User: What chemical problem does this site on ribosomal RNA large subunit methyltransferase H from Roseobacter denitrificans pose for a nanobody?

Target: MRIHIIAVGRLRAGPEKDLIGDYLTRFARSGRALGLGPARVVEVEDRKNGGMGNEAALLRRAIPDGALIAVLDERGRVESSPDFAQRLAGWRDQGRGDLALVIGGADGIDPALRAEADFALSLGKMVWPHMLVRVMLAEQLYRAASILAGAPYHRN

Starting nanobody: QVQLVESGGGSVQAGGSLRLSCAASGVLSDVYLMGWFRQAPGKQREFVAAIDIEKGTTYYADSVKGRFTITRDNAKNTMYLQMDSLKPEDTAVYYCNANTLNSDGFFKNYWGQGTQVTVSS

This is the structural model for those sequences.
Amino acid sequence: MRIHIIAVGRLRAGPEKDLIGDYLTRFARSGRALGLGPARVVEVEDRKNGGMGNEAALLRRAIPDGALIAVLDERGRVESSPDFAQRLAGWRDQGRGDLALVIGGADGIDPALRAEADFALSLGKMVWPHMLVRVMLAEQLYRAASILAGAPYHRN
Amino acid sequence: QVQLVESGGGSVQAGGSLRLSCAASGVLSDVYLMGWFRQAPGKQREFVAAIDIEKGTTYYADSVKGRFTITRDNAKNTMYLQMDSLKPEDTAVYYCNANTLNSDGFFKNYWGQGTQVTVSS
């Protein structure tokens, strides 16, 4: 199952981009034998005052046809790392070819795009900067692959 | 488990006004958003307006901003769309939508039957 991390806004060179790159590289390696990944990041341009509707059009264009659409949302499902790993495995076993993980802009995700979404994921009740959300999501993908492989990275 | 009943559609001259209503019933505890979509003949269904049930935040398509107002009756499970300064381009079937988010994290959409709005030039 291919994974698409689709986000509003471009990361500059820096620690966040380096961590995302490192975790997604590890995920690609660990996930290959599991039928998970690779994961790619698609950044849609945060146009000057383009608004939520323009962001939704760019995000929608980046989502593969027939992809399972999961949005990051504070009211979404909060899962343990093992439960998240089992969810990814379950979607893979259902024959889903593509998973889109969508991270909206500062104003959230347009209701038009939400009406097409299948699932809402929450990283907990705290509020996080968009850049840290991407890092945490990349880390949790690698952690999920490690759990499914029985690797020592995750400790129960 | 959500039922939606629309009313208030009809014909009006350009520059006129209409008010759509959507009464919701059934199991409403998981309703995340309520809103309106529209579909003109030969076109795809498009977003018009929505309200976040918990936060009360309103959302509008760019084509209707400043002309349409979505509101909700706090005592009734009824949503309204006030449509002012109507244009022939607003002619469509208008659908009430409820989007639910369950405790397992899954979205589901519920739709009304639609109500016709016709704006004459």

Model: It mixes charged and greasy surfaces. The target offers a loop carrying D73, E74, R75 and R77, a helical patch with P111, R114 and A115, and a strand running through D118, F119 and A120. A binder must cover the nonpolar parts without stranding charges away from water. All structures and outcomes here are computed, and none has been checked by experiment. Numbering is sequential along each chain, with no antibody scheme applied.

User: Each step is compared with the parent sequence, the best design so far. In CDR3, G105 makes a backbone hydrogen bond with target A120. What does G105A do?

Model: It is predicted to be very damaging. Alanine keeps that bond and touches target R77, F119 and A120, but binder S103 loses its hydrogen bond to R77, and binder Y32 loosens its hold on target D73 and R75. Even a methyl group may displace the loop.

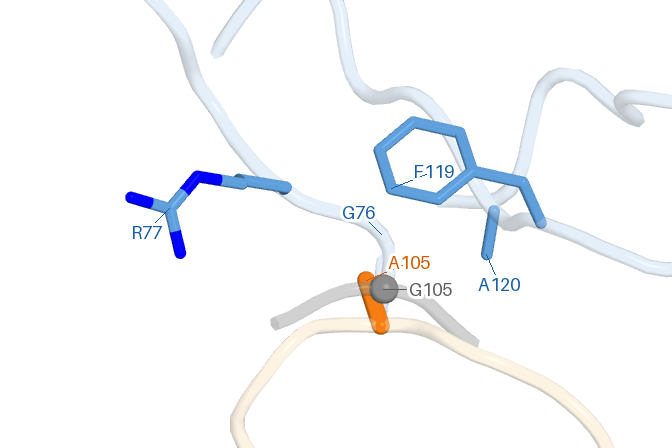
G105A beside target G76, R77, F119 and A120, with the old side chain gray, the new one orange and the target's residues blue. In every panel, a dashed line is a polar contact in that particular model; the text counts only contacts that most of the models share.

User: Y59 in CDR2 rests against target M52 and P111. How does Y59I fare?

Model: It underperforms in silico. Isoleucine reaches the same two residues, so the contacts do not explain the drop.

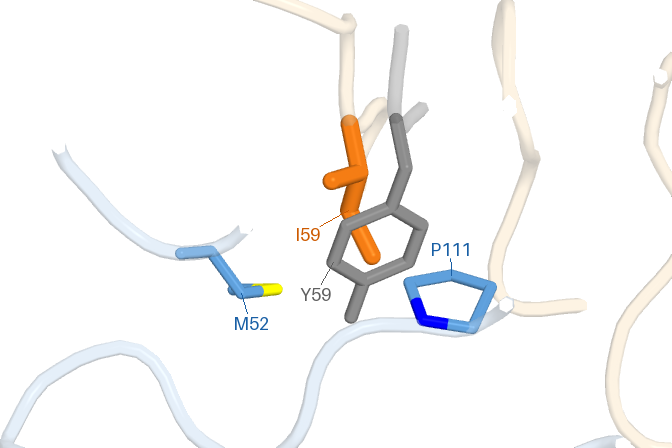
Y59I with target M52 and P111.

User: Y32 in CDR1 lies against target D73, R75 and R114 and hydrogen-bonds to each. What about Y32W?

Model: By the model, that variant is less likely to bind. Tryptophan touches the same residues without the hydrogen bonds, perhaps leaving a bulky ring against charges it cannot satisfy.

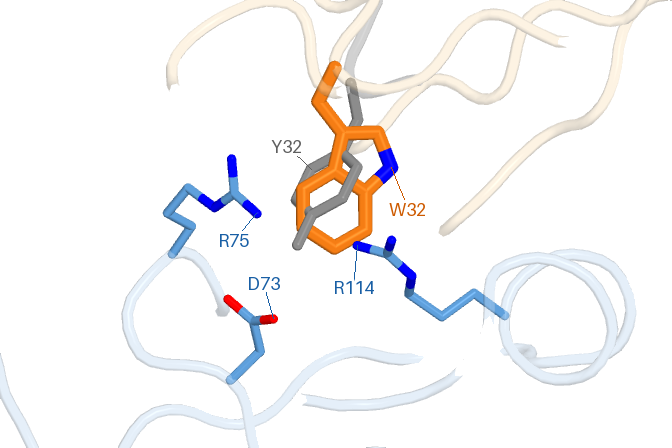
Y32W with target D73, R75 and R114.

User: Back at G105, with its backbone bond to target A120, what happens with G105F?

Model: The swap is predicted to be severely harmful. The bond survives and the ring meets target R75, G76, R77 and F119, while binder N109 gains contact with target A115. Yet the S103 bond to target R77 and the Y32 contact with target D73 disappear, as with alanine. This turn probably needs glycine's small size or flexibility.

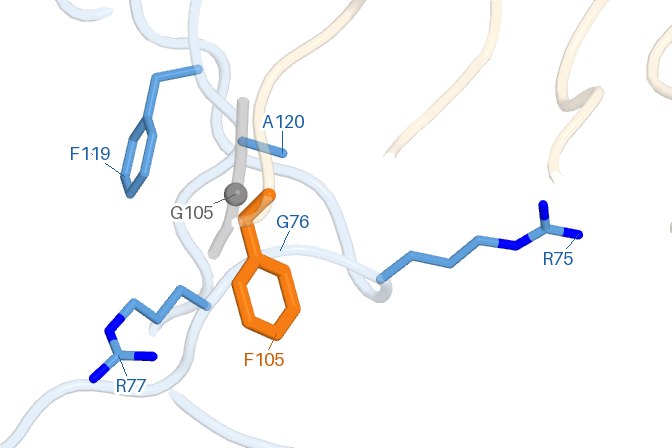
G105F with target R75, G76, R77, F119 and A120.

User: F107 in CDR3 covers target V71 and A117 through A120, and its backbone pairs with D118. And F107Y?

Model: A plain loss: it underperforms the parent sequence in silico. Tyrosine keeps those contacts and adds a hydrogen bond to target D73, but binder Y32 loses its bond to target R75. The hydroxyl may disturb the neighboring polar network.

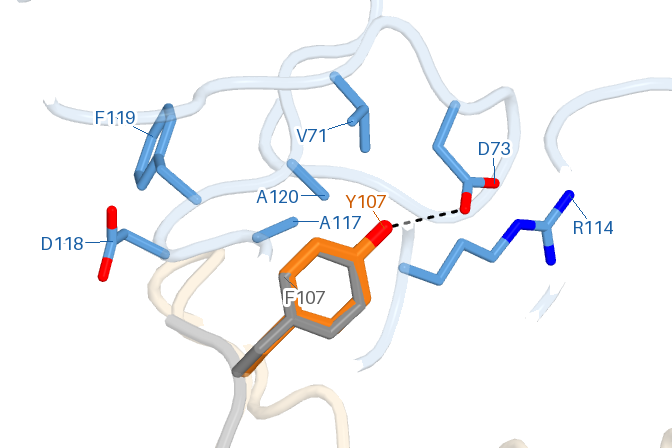
F107Y with target V71, D73, R114 and A117 through A120.

User: What if that same ring over the target strand gives way to an acid, F107D?

Model: It is far less likely to bind, by the model, and no reliable bound arrangement emerges. Presumably a short, charged side chain cannot replace a ring on this largely nonpolar patch.

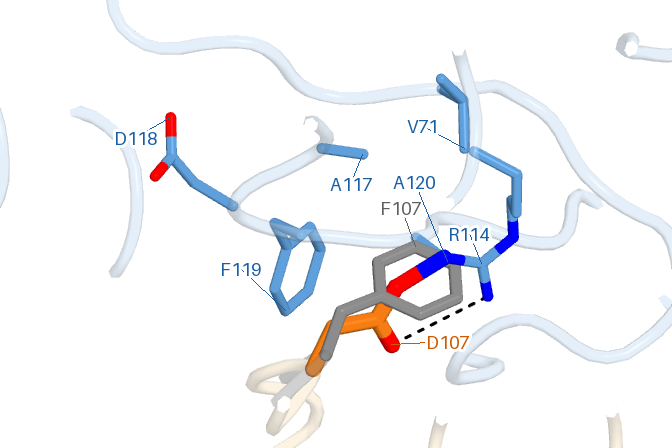
The F107D site with target V71, R114 and A117 through A120.

User: D52 in CDR2 forms a salt bridge with target R75. What comes of D52W?

Model: The prediction is that it is highly damaging. The complex is too uncertain to read contacts from, but lost charge pairing and added bulk are both plausible causes.

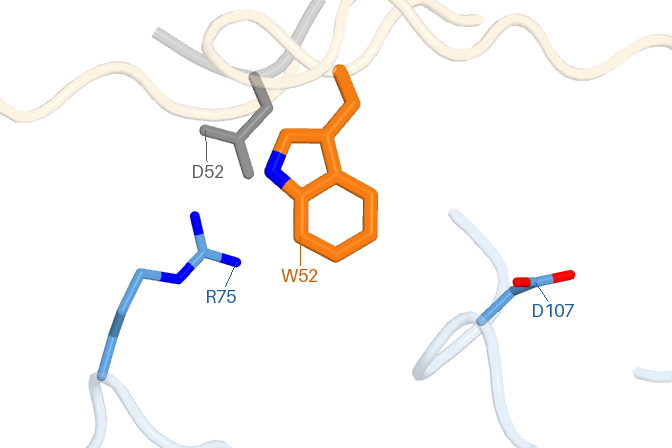
The D52W site with target R75 and D107.

User: Y32I replaces the tyrosine bonded to target D73, R75 and R114. What is the result?

Model: It is predicted to be tolerated, about level with the parent sequence, which stays. Isoleucine only grazes target R75 and R114, and binder K55 no longer sits near the like charge of R75. That relief might offset the loss. Either way, the tyrosine's bonds look dispensable, so tryptophan's trouble may lie more in its bulk.

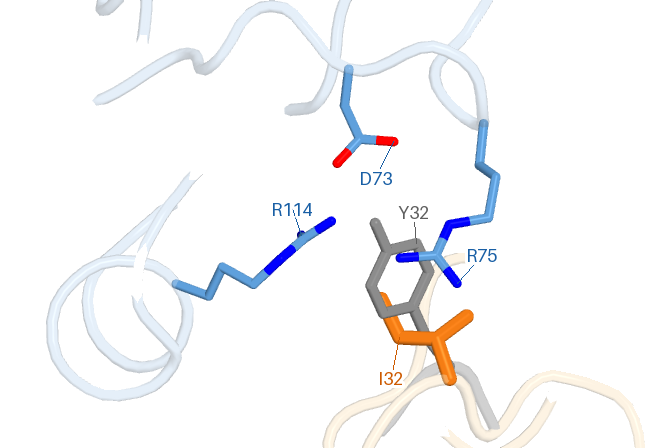
Y32I with target D73, R75 and R114.

User: F106 in CDR3 leans on target F119. How does F106Y compare?

Model: It outperforms in silico and becomes the parent sequence. The ring stays on F119 and gains hydrogen bonds to target R87 and W91. The hydroxyl seems to find partners without costing any existing contact, unlike the one at binder position 107.

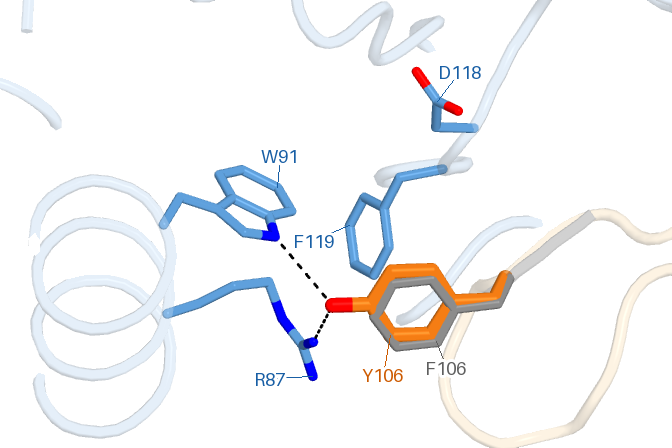
F106Y with target R87, W91, D118 and F119.

User: N99 in CDR3 just brushes target R114. What does N99D bring?

Model: It makes the nanobody much less likely to bind, by the model. Aspartate only skims target R114 and A115 and forms no salt bridge, although binder F37 gains contact with target A112. The charge may be partly buried without a partner.

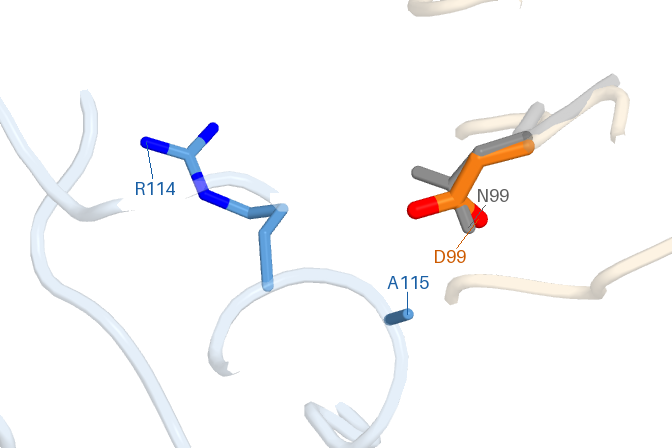
N99D with target R114 and A115.

User: D104 in CDR3 has only glancing contact with target R77, R87 and F119. What about D104E?

Model: It is predicted to be harmless but no improvement, so it is not kept. The longer acid makes the same faint contacts, apparently still engaging neither arginine.

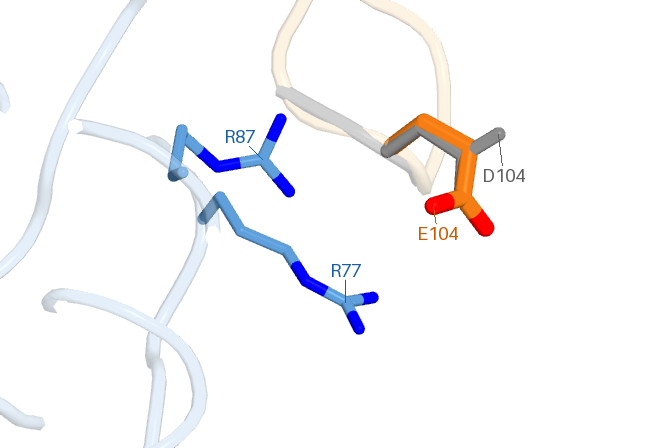
D104E with target R77 and R87.

User: L33 in CDR1 sits against target P111 and R114. What is the effect of L33E?

Model: The swap is predicted to be strongly advantageous, and it joins F106Y in the parent sequence. Glutamate keeps the P111 contact and forms a salt bridge with R114, while binder N99 gains a hydrogen bond to that arginine's backbone. Its methylene groups probably stand in for leucine while its tip reaches the charge.

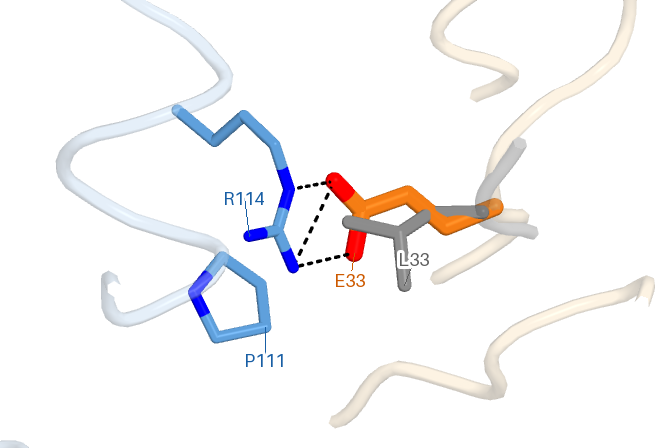
L33E with target P111 and R114.

User: With N99 now bonded to the backbone of target R114, how does N99Y do?

Model: It underperforms badly in silico. Tyrosine bonds to the backbone of target R114 and A117 and presses against R114 and A115. However, binder E54 loses packing against target R75, and binder F107 against R114. The ring may crowd its neighbors out of place.

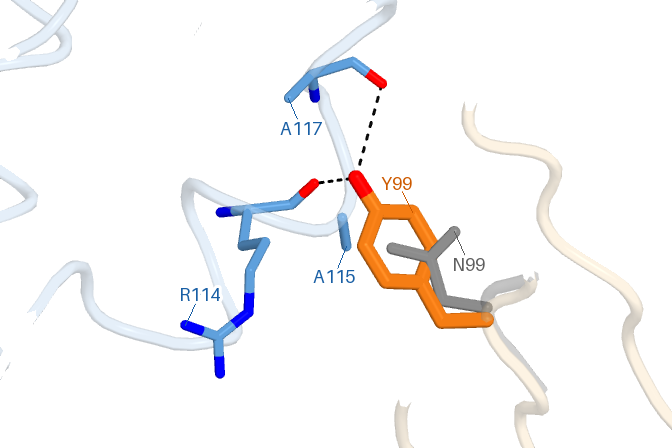
N99Y with target R114, A115 and A117.

User: Y59 still lies on target M52 and P111. What about Y59N?

Model: It is predicted to be tolerated, with no real change, and tyrosine stays. Asparagine touches only P111, suggesting that the M52 contact is optional. Why isoleucine fared worse, in an earlier parent sequence, remains unclear.

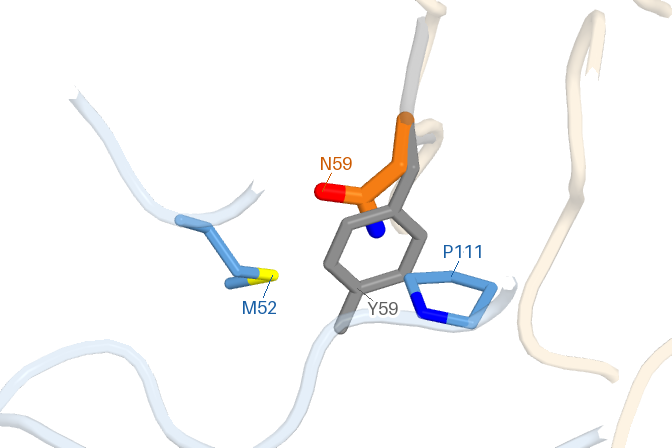
Y59N with target M52 and P111.

User: Y32 now hydrogen-bonds to target D73 and R75 and lies against R114. What does Y32R do?

Model: The model makes it less likely to bind. Arginine forms a salt bridge with D73 and touches R75, but brings positive charge close to both R75 and R114. Binder N99 loses its bond to R114, and binder E54 its packing on R75. Repulsion probably outweighs the new pairing.

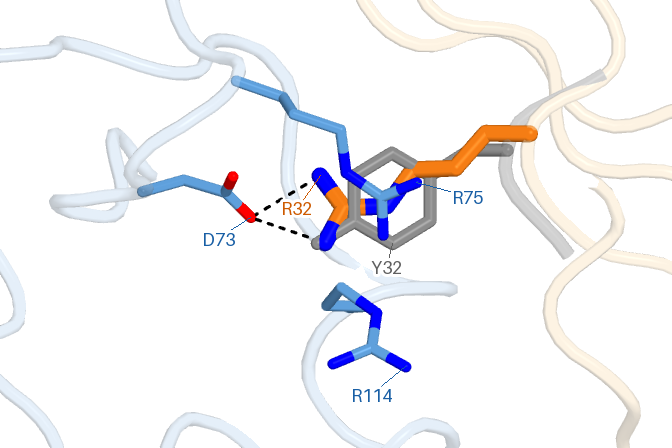
Y32R with target D73, R75 and R114.

User: D104 still only skirts target R77, R87 and F119. How does D104E fare with E33 present?

Model: Again it is predicted to be harmless, with no gain, and is left out. The light contacts persist, and binder E54 loses packing against target R75 at no evident cost.

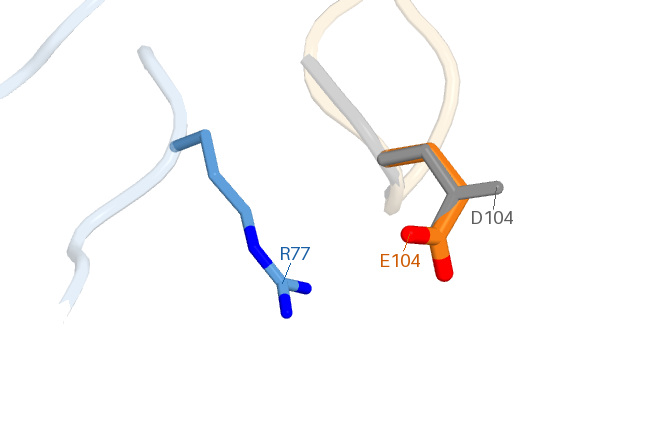
D104E with target R77.

User: And Y32W in this parent sequence, where tyrosine bonds to target D73 and R75?

Model: Here it is predicted to be very harmful, a larger drop than before. Tryptophan touches target D73, R75 and R114 without hydrogen bonds. Binder E54 and L101 lose packing against R75, and binder F107 against R114, suggesting that the larger ring disrupts its surroundings.

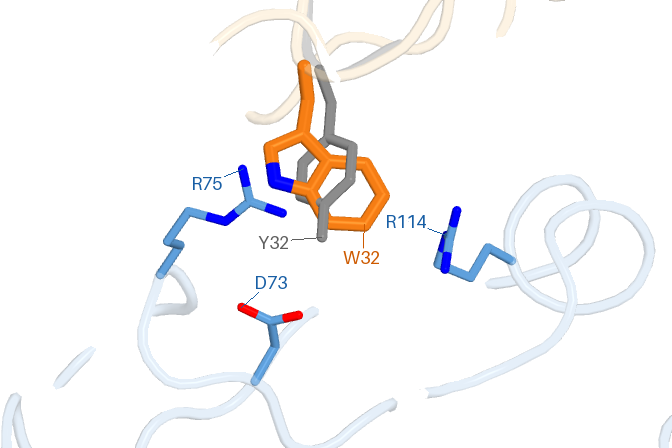
Y32W in the E33 background, with target D73, R75 and R114.

User: Which design comes out best overall?

Model: The one carrying L33E/F106Y. By the model, it is far more likely to bind than the starting nanobody, and its interface is predicted with confidence.

Final nanobody: QVQLVESGGGSVQAGGSLRLSCAASGVLSDVYEMGWFRQAPGKQREFVAAIDIEKGTTYYADSVKGRFTITRDNAKNTMYLQMDSLKPEDTAVYYCNANTLNSDGYFKNYWGQGTQVTVSS

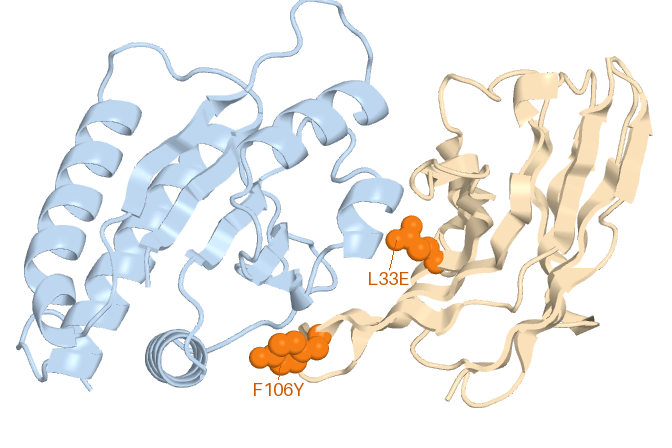
The whole final complex, with the target pale blue, the binder pale orange and the side chains changed by L33E/F106Y as orange spheres.

User: What does this target want from a binder?

Model: The predictions favor acids that can reach its arginines: binder E33 for target R114, and binder D52 for target R75, supported by the untested E54. Along the target strand, they favor backbone pairing from glycine at binder position 105 and phenylalanine at 107, whose ring covers target V71 and its neighbors. At binder position 106 they favor tyrosine, which rests on target F119 and bonds to R87 and W91. Framework residues F37 and F47 cover the target's helical patch, though neither is varied.

Binder position 99 does best with a small, neutral asparagine. There is some latitude elsewhere in the binder: tyrosine or isoleucine at 32, tyrosine or asparagine at 59, and either acid at 104.

The predictions argue against a side chain at binder position 105, a hydroxyl or acid at 107, an acid or large ring at 99, tryptophan at 32 or 52, arginine at 32, and isoleucine at 59. In these models, a new contact tends to help only when the surrounding ones survive.